Interviewer: How does a binder cover exposed hydrophobic side chains while satisfying the amides and charges scattered among them? That is the problem at this site on phosphoglycerate mutase from Pseudomonadota.

The target sequence is: MFAFLKKIFQAKLPHAALAWQQAGNESGSAYWLYAAPVHLVLQRDSFSLAGPVPLQLDLEDAEALTRSLNTHFAADSLQFFWHQHQWFLRLQQNPHMETTHPQRAVNQDINLFLPTGSGASAWASFQNELQMLLFEHPVNIAREKQRLPTLNSIWCYGGGQLAQ

The starting minibinder, 82 residues long, is: MSITERIKEQLLLLAFNYIYYPLKPQGKSMKELLKFRKELDIDEIIEIIKSFVESNEELKKNKKALEKLVKAIKKKEKEEEE

The two are predicted to dock like this:
């Protein structure tokens, strides 16, 4: 009973907002997500999520990617942050979607774990812009030359706001 | 893996996002596209994606983004041939 109630309670926590504040920052009233760069693997008839999540970047590449994302979305009331090997996305408004922790999706057909809710269609459009930016990004060009997995998507999860 | 195959994978991942999110009950079409991708060239895959975007009201708002992606793919394909 106690462990079951603890799992329900922890599933509803604004994990990314709490983590950002625990790191010494101010999460405020914004909506926060983890925003992990990932590699989605094309299988015979599906895409699967490769572990580990997130893909690890050195400081130079992480700052370059963060700058590129924030420059591209400057007019969209959102911002990406890289902090101590974790990736965060700040939104001004609740995106009205439910997400899945990547550990449930690693090595699985990702179709089972796509975001759901009334905001999912708008999220798919946003995800498309992210993937277009990643497709041509110098970080990925360099990774291809080194035969490393590319960052071909961003997996968002742990969304929420601190209590108002 | 050849540049053509890498471009196909990126197109298929993009199509996955456009098609599966708003049209999840129709996800079988995407599984078939992935399964038989080697029998299609890049232009055929692009036309399939365009057909989905044009036939679904929720996807029509993404038409400009798709056009930008197609241009980027064509530029990259051309650069690798040179």
């Amino acid at each position: 009973m106690f462990a079951f109630l603890k799992k329900i309670f922890q599933a509803k926590l604004p994990h990314a907002a709490l983590a950002w504040q625990q790191a010494g920052n101010e999460s405020g009233s914004a909506y926060w997500l983890y925003a992990a760069p990932v590699h989605l693997v094309l299988q015979r008839d599906s895409f699967s999520l490769a572990g580990p999540v997130p893909l690890q970047l050195d400081l130079e590449d992480a700052e370059a990617l963060t700058r590129s994302l924030n420059t591209h979305f400057a007019a969209d009331s959102l911002q990406f942050f890289w902090h101590q090997h974790q990736w965060f996305l700040r939104l001004q408004q609740n995106p009205h979607m439910e997400t899945t922790h990547p550990q449930r999706a690693v090595n699985q057909d990702i179709n089972l774990f796509l975001p759901t809710g009334s905001g999912a269609s708008a999220w798919a459009s946003f995800q498309n812009e992210l993937q277009m930016l990643l497709f041509e990004h110098p970080v990925n060009i360099a990774r291809e030359k080194q035969r490393l997995p590319t960052l071909n998507s961003i997996w968002c999860y742990g969304g929420g706001q601190l209590a108002q | 893996m050849s540049i053509t195959e890498r471009i196909k994978e990126q197109l298929l991942l993009l199509a996955f996002n456009y098609i599966y999110y708003p049209l999840k009950p129709q996800g079988k079409s995407m599984k078939e596209l992935l399964k038989f991708r080697k029998e299609l060239d890049i232009d055929e895959i692009i036309e399939i994606i365009k057909s989905f975007v044009e036939s679904n009201e929720e996807l029509k708002k993404n038409k400009k983004a798709l056009e930008k992606l197609v241009k980027a793919i064509k530029k990259k394909e051309k650069e690798e041939e040179e």

Designer: Every structure and binding outcome here is computed, not measured. Each candidate makes replacements in the template, meaning the best binder so far, and is compared with it.

Interviewer: What do p.Glu9Trp and p.Leu34Met do to complex formation?

Designer: It is predicted to be strongly disfavoured. In the template, both binder positions touch target Leu42, and Leu34 also lies against target Asp45, Ser46 and Phe47. Bulky tryptophan and flexible methionine may fit this patch poorly, but the candidate has no reliable pose to confirm that.

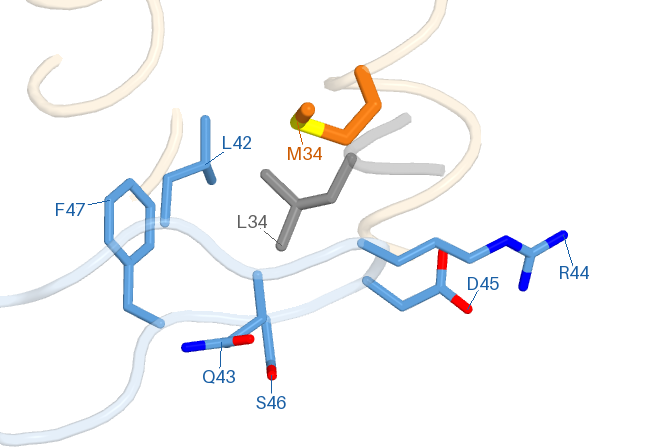
Binder p.Leu34Met beside target Leu42 through Phe47, with the old side chain gray, the new one orange and target residues blue. Here and below, any dashes link polar atoms that lie close in one sampled model; the discussion ignores those that don't recur across predictions.

Interviewer: Are p.Glu9Leu and p.Leu12Ala likely to harm binding?

Designer: Yes, they are predicted to be harmful, and the binder's placement becomes uncertain. Glu9 and Leu12, on its first helix, cover target Leu42 and Phe47 respectively. Alanine is probably too short to cover that ring, though either replacement could be responsible.

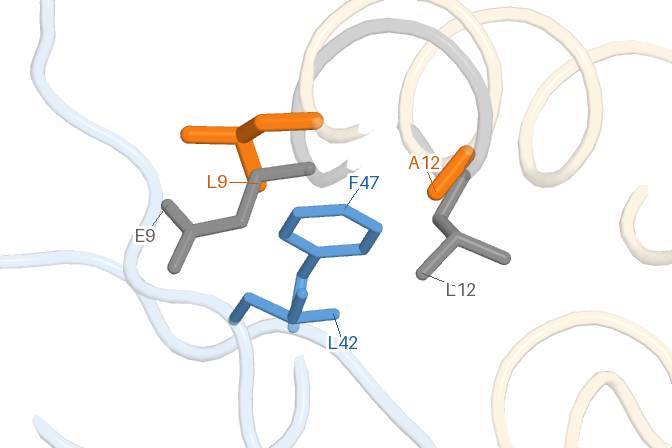
Binder p.Glu9Leu and p.Leu12Ala beside target Leu42 and Phe47.

Interviewer: Does the candidate with p.Arg37Asn and p.Glu58Asn lose or gain affinity?

Designer: Neither, by prediction, so the template stays. Binder Arg37 touches target Leu42 and hydrogen-bonds to the backbone of Gln43 and Arg44, whereas asparagine makes no lasting contact. Binder Asn58, in a loop, gains a backbone hydrogen bond to target Ser125, which may compensate.

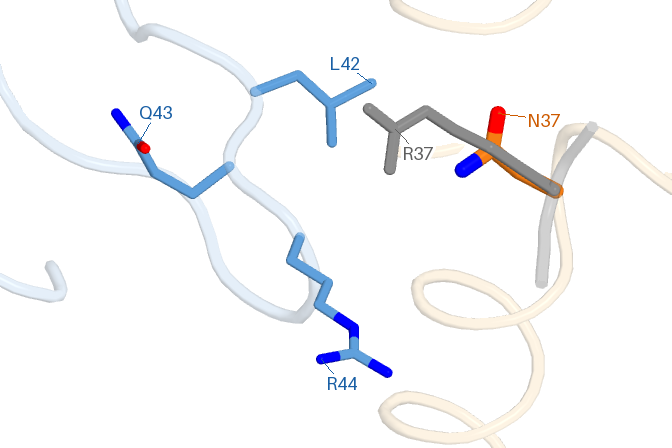
Binder p.Arg37Asn beside target Leu42, Gln43 and Arg44.

Interviewer: Do p.Arg6Met and p.Leu12Lys leave binding better or worse?

Designer: Far worse in the prediction, with no dependable pose. Methionine cannot keep binder Arg6's salt bridge to target Glu144, and lysine brings a charge where Leu12 meets target Phe47. Both plausibly hurt.

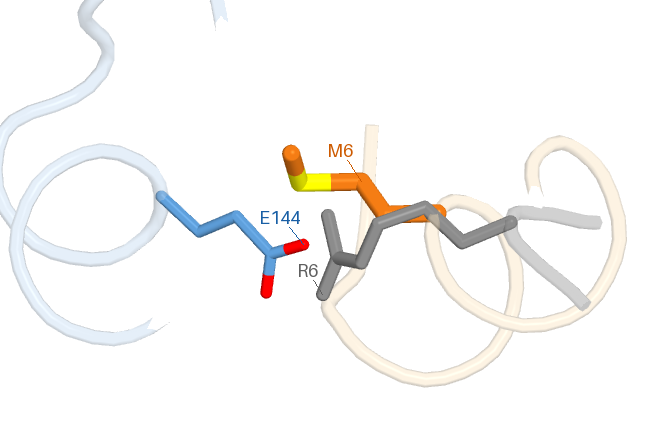
Binder p.Arg6Met beside target Glu144.

Interviewer: p.Leu14Phe with p.Tyr21Met: keep or toss?

Designer: Either, as predicted binding is about equal, and the template stays. Binder Phe14 rests on target Asn128, as leucine does. Met21 retains tyrosine's contacts with target Leu114 and Pro115 but loses Trp123 and Ala124. Binder Tyr18 picks up Ala124, perhaps softening the loss.

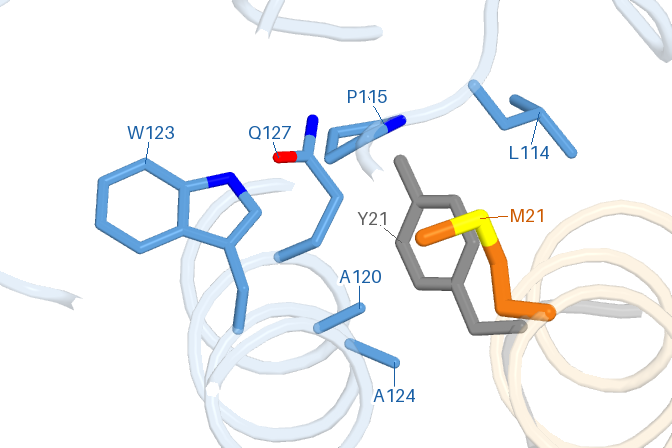
Binder p.Tyr21Met beside target Leu114, Pro115, Trp123 and Ala124.

Interviewer: Predict the effect of p.Glu9Val and p.Ile73Asp on complex formation.

Designer: It is predicted to be disfavoured. Valine replaces the glutamate lying against target Leu42 and is less suited to a helix. Binder Ile73 only grazes target Phe135, so aspartate might instead disturb the binder's own packing. Without a trustworthy pose, these remain guesses.

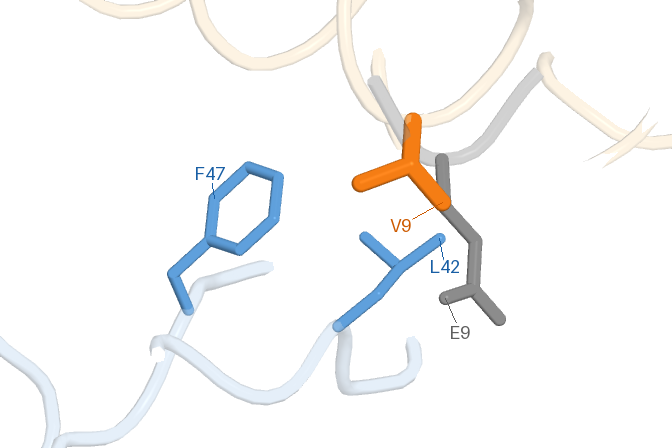
Binder p.Glu9Val beside target Leu42 and Phe47.

Interviewer: Would p.Gln10Arg and p.Lys76Arg be harmful?

Designer: No, they are expected to be neutral, and neither is carried forward. Both arginines preserve contact with target Phe135 and add salt bridges to Glu144, and Arg10 also hydrogen-bonds to Phe135's backbone. Exposed charge pairs may barely repay the cost of shedding water.

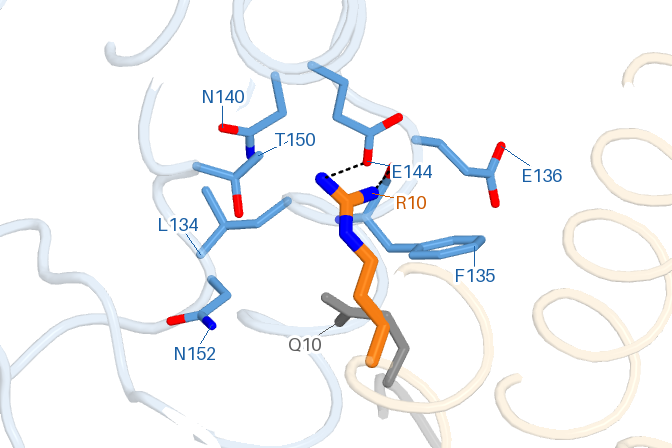
Binder p.Gln10Arg beside target Phe135 and Glu144.

Interviewer: Is affinity lost or gained with p.Leu14Ile and p.Lys68Leu?

Designer: Predicted affinity is gained, and this becomes the template. Binder Ile14 still lies against target Asn128, adds a backbone hydrogen bond to it and reaches Met132, while binder Ile7 now meets target Phe135. Isoleucine's branching may suit this hydrophobic stretch. Position 68 has no stable target contact before or after, but could contribute through the fold.

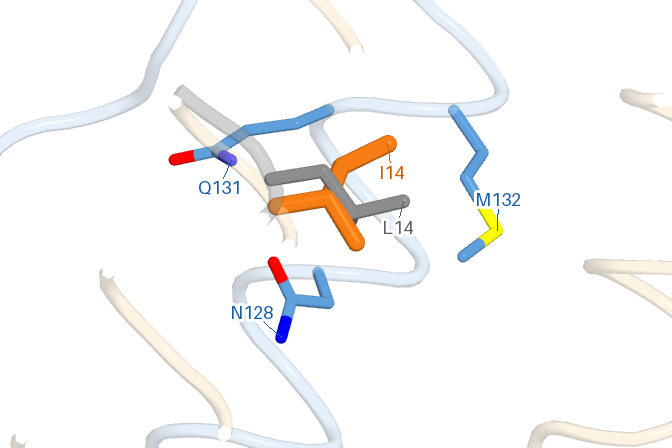
Binder p.Leu14Ile beside target Asn128, Gln131 and Met132.

Interviewer: Is binding better or worse with p.Ile14Arg and p.Leu34Arg?

Designer: It is computed to be much worse, and no convincing placement emerges. Ile14 sits against target Asn128 and Met132, and Leu34 against target Asp45, Ser46 and Phe47. Long, charged side chains probably disrupt one or both patches.

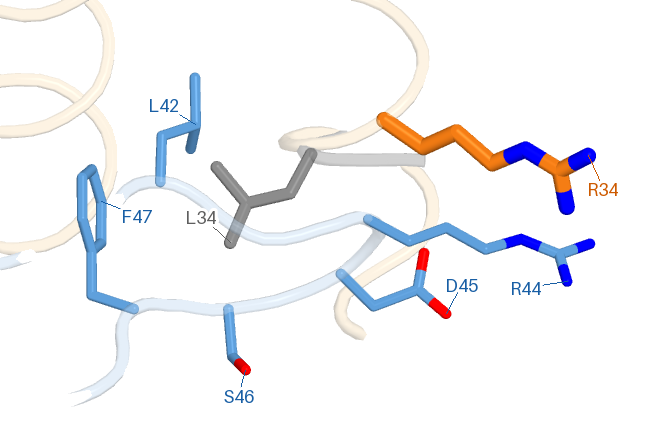
Binder p.Leu34Arg beside target Asp45, Ser46 and Phe47.

Interviewer: Keep or toss p.Leu13His with p.Tyr18Arg?

Designer: Toss, because predicted binding worsens sharply. Binder Leu13 nestles among target Leu40, Phe47, Gln131 and Asn152, while Tyr18 leans on target Asn128. Burying a polar histidine there could be costly, but the candidate's pose is unresolved and the arginine may share the blame.

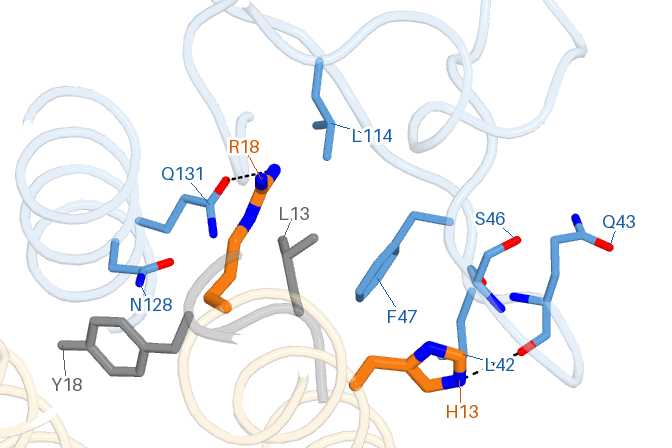
Binder p.Leu13His and p.Tyr18Arg beside target Phe47, Asn128 and Gln131.

Interviewer: How do p.Tyr21Ala and p.Arg37Val affect complex formation?

Designer: The prediction disfavours it. Binder Tyr21 spans target Leu114, Pro115, Ala120 and Ala124, whereas alanine scarcely reaches Leu114. Val37 gives up arginine's hydrogen bonds to the target backbone. The earlier Asn37 candidate loses those without an overall penalty, so I suspect the shortening at 21.

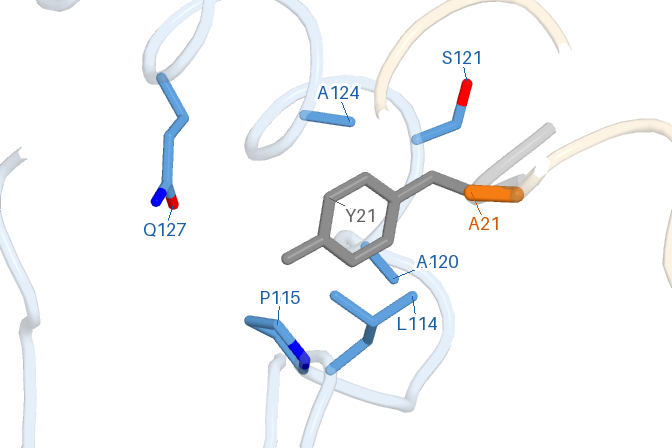
Binder p.Tyr21Ala beside target Leu114, Pro115, Ala120 and Ala124.

Interviewer: Is harm likely from p.Tyr18His and p.Ala65Phe?

Designer: Yes, modelled binding is worse. Binder His18 keeps tyrosine's contact with target Asn128, adds a hydrogen bond to it and touches Ala124. Phe65, like alanine, merely brushes the target. Binder Glu58 loses a hydrogen bond to target Ser121, but the contacts do not clearly explain the decline.

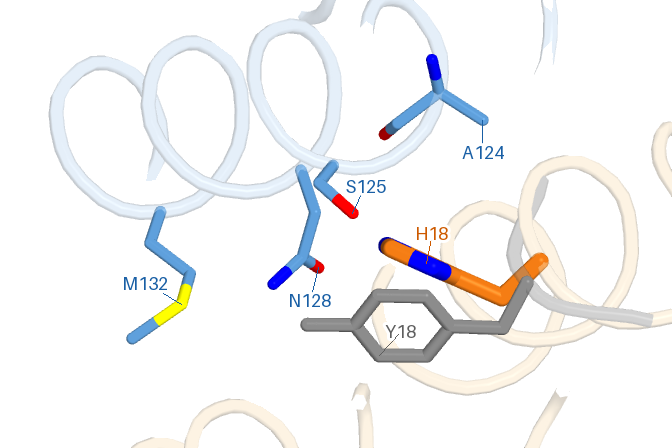
Binder p.Tyr18His beside target Ala124 and Asn128.

Interviewer: Does the candidate with p.Gln10Ile and p.Tyr20Lys lose or gain affinity?

Designer: It gains greatly in predicted affinity and becomes the template. Binder Gln10 touches target Phe135 and hydrogen-bonds to Gln131's backbone, whereas isoleucine lies across Gln131, Met132 and Phe135, plausibly a better match for that largely nonpolar surface. Lys20 keeps tyrosine's hydrogen bond to target Asn111 and its contact with Leu114, and adds a bond to Asn111's backbone.

The binder also shifts, bringing its Arg6 onto target Phe135 and taking its Glu9 off target Leu42. Neither replacement can be credited alone.

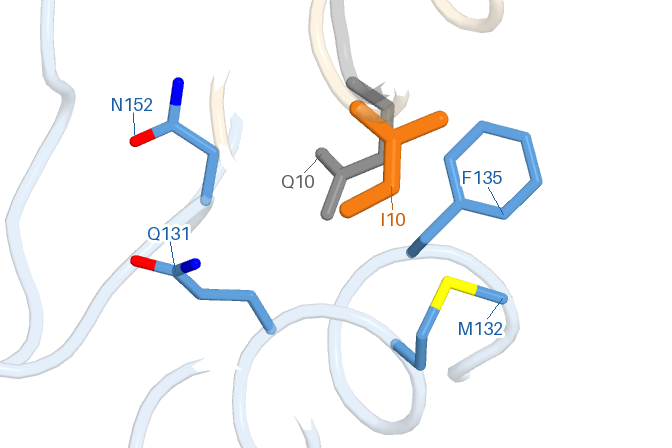
Binder p.Gln10Ile beside target Gln131, Met132 and Phe135.

Interviewer: Tell me how well the candidate with p.Glu9Leu and p.Lys20Arg holds the target, compared with the template.

Designer: Far worse, as modelled, with no settled pose. In the template, binder Glu9 now hydrogen-bonds to target Asn152, which leucine's side chain cannot do. Arginine preserves Lys20's charge, but its broader tip may fit poorly at target Asn111.

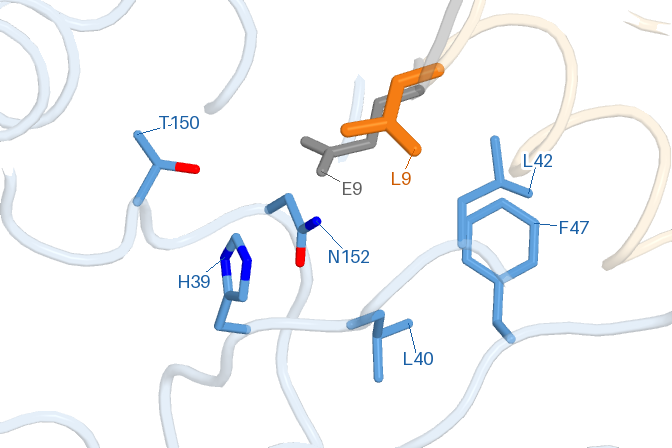
Binder p.Glu9Leu beside target Leu40, Leu42 and Asn152.

Interviewer: p.Met1Arg with p.Ser55Glu: keep or toss?

Designer: Toss, since predicted binding falls steeply. Binder Arg1 trades methionine's backbone hydrogen bond to target Glu144 for a salt bridge. Glu55 loses serine's contact with target Asp45, possibly through charge repulsion. The pose moves, and binder Glu9 lets go of target Asn152.

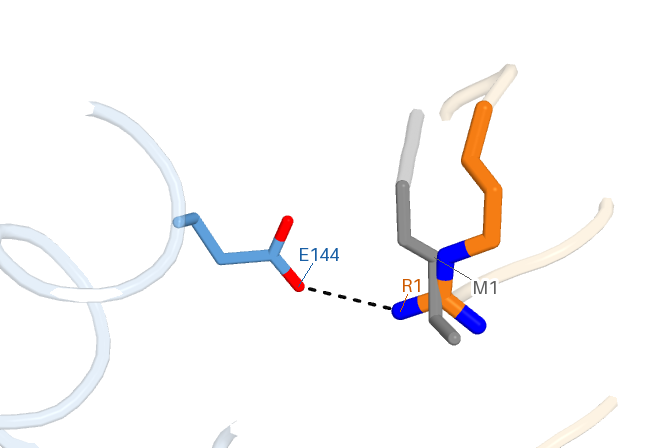
Binder p.Met1Arg beside target Glu144.

Interviewer: Which design comes out best overall?

Designer: The one carrying p.Gln10Ile, p.Leu14Ile, p.Tyr20Lys and p.Lys68Leu. It is predicted to bind far better than the start, with a confidently modelled interface.

Its sequence is: MSITERIKEILLLIAFNYIKYPLKPQGKSMKELLKFRKELDIDEIIEIIKSFVESNEELKKNKKALELLVKAIKKKEKEEEE

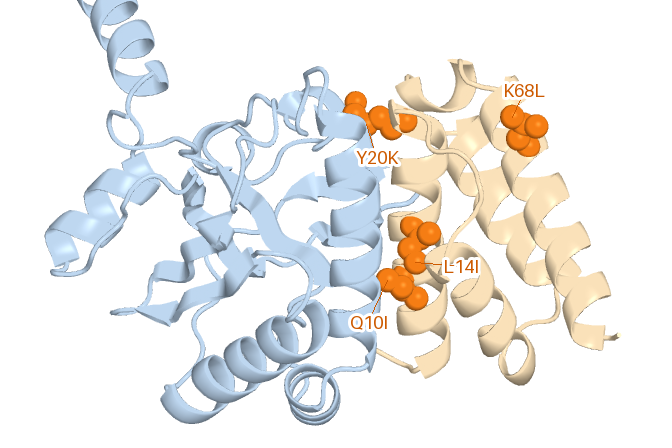
The whole final complex, with the target pale blue, the binder pale orange and side chains that differ from the start as orange spheres.

Interviewer: What does this target want from a binder?

Designer: The predictions favour a hydrophobic face on the binder's first helix. Leu12 and Leu13 cover the patch formed by target Leu40, Leu42 and Phe47. Ile10 and Ile14 share target Met132, with Ile10 also on Phe135, and binder Phe16 meets target Ile110 and Leu114. Position 21 seems to need a sizeable side chain near target Pro115.

Polar partners surround that face: binder Glu9 pairs with target Asn152, Asn17 with Gln127 and Asn128, Lys20 with Asn111, and Arg6 with Phe135's backbone. Support from the other helices depends on the pose. In the final model, binder Phe52 occupies the patch that Leu34 covers at the start, and binder Phe36 meets target Met132 and Phe135, though neither binder phenylalanine is tested by replacement.

The predictions disfavour candidates that put charged or polar groups at binder positions 12 to 14, alanine at 12 or 21, a hydrophobic residue at 9, or an acid beside target Asp45. Extra salt bridges to target Glu144 come with no predicted gain. Because every replacement has a partner, each of these preferences remains an inference.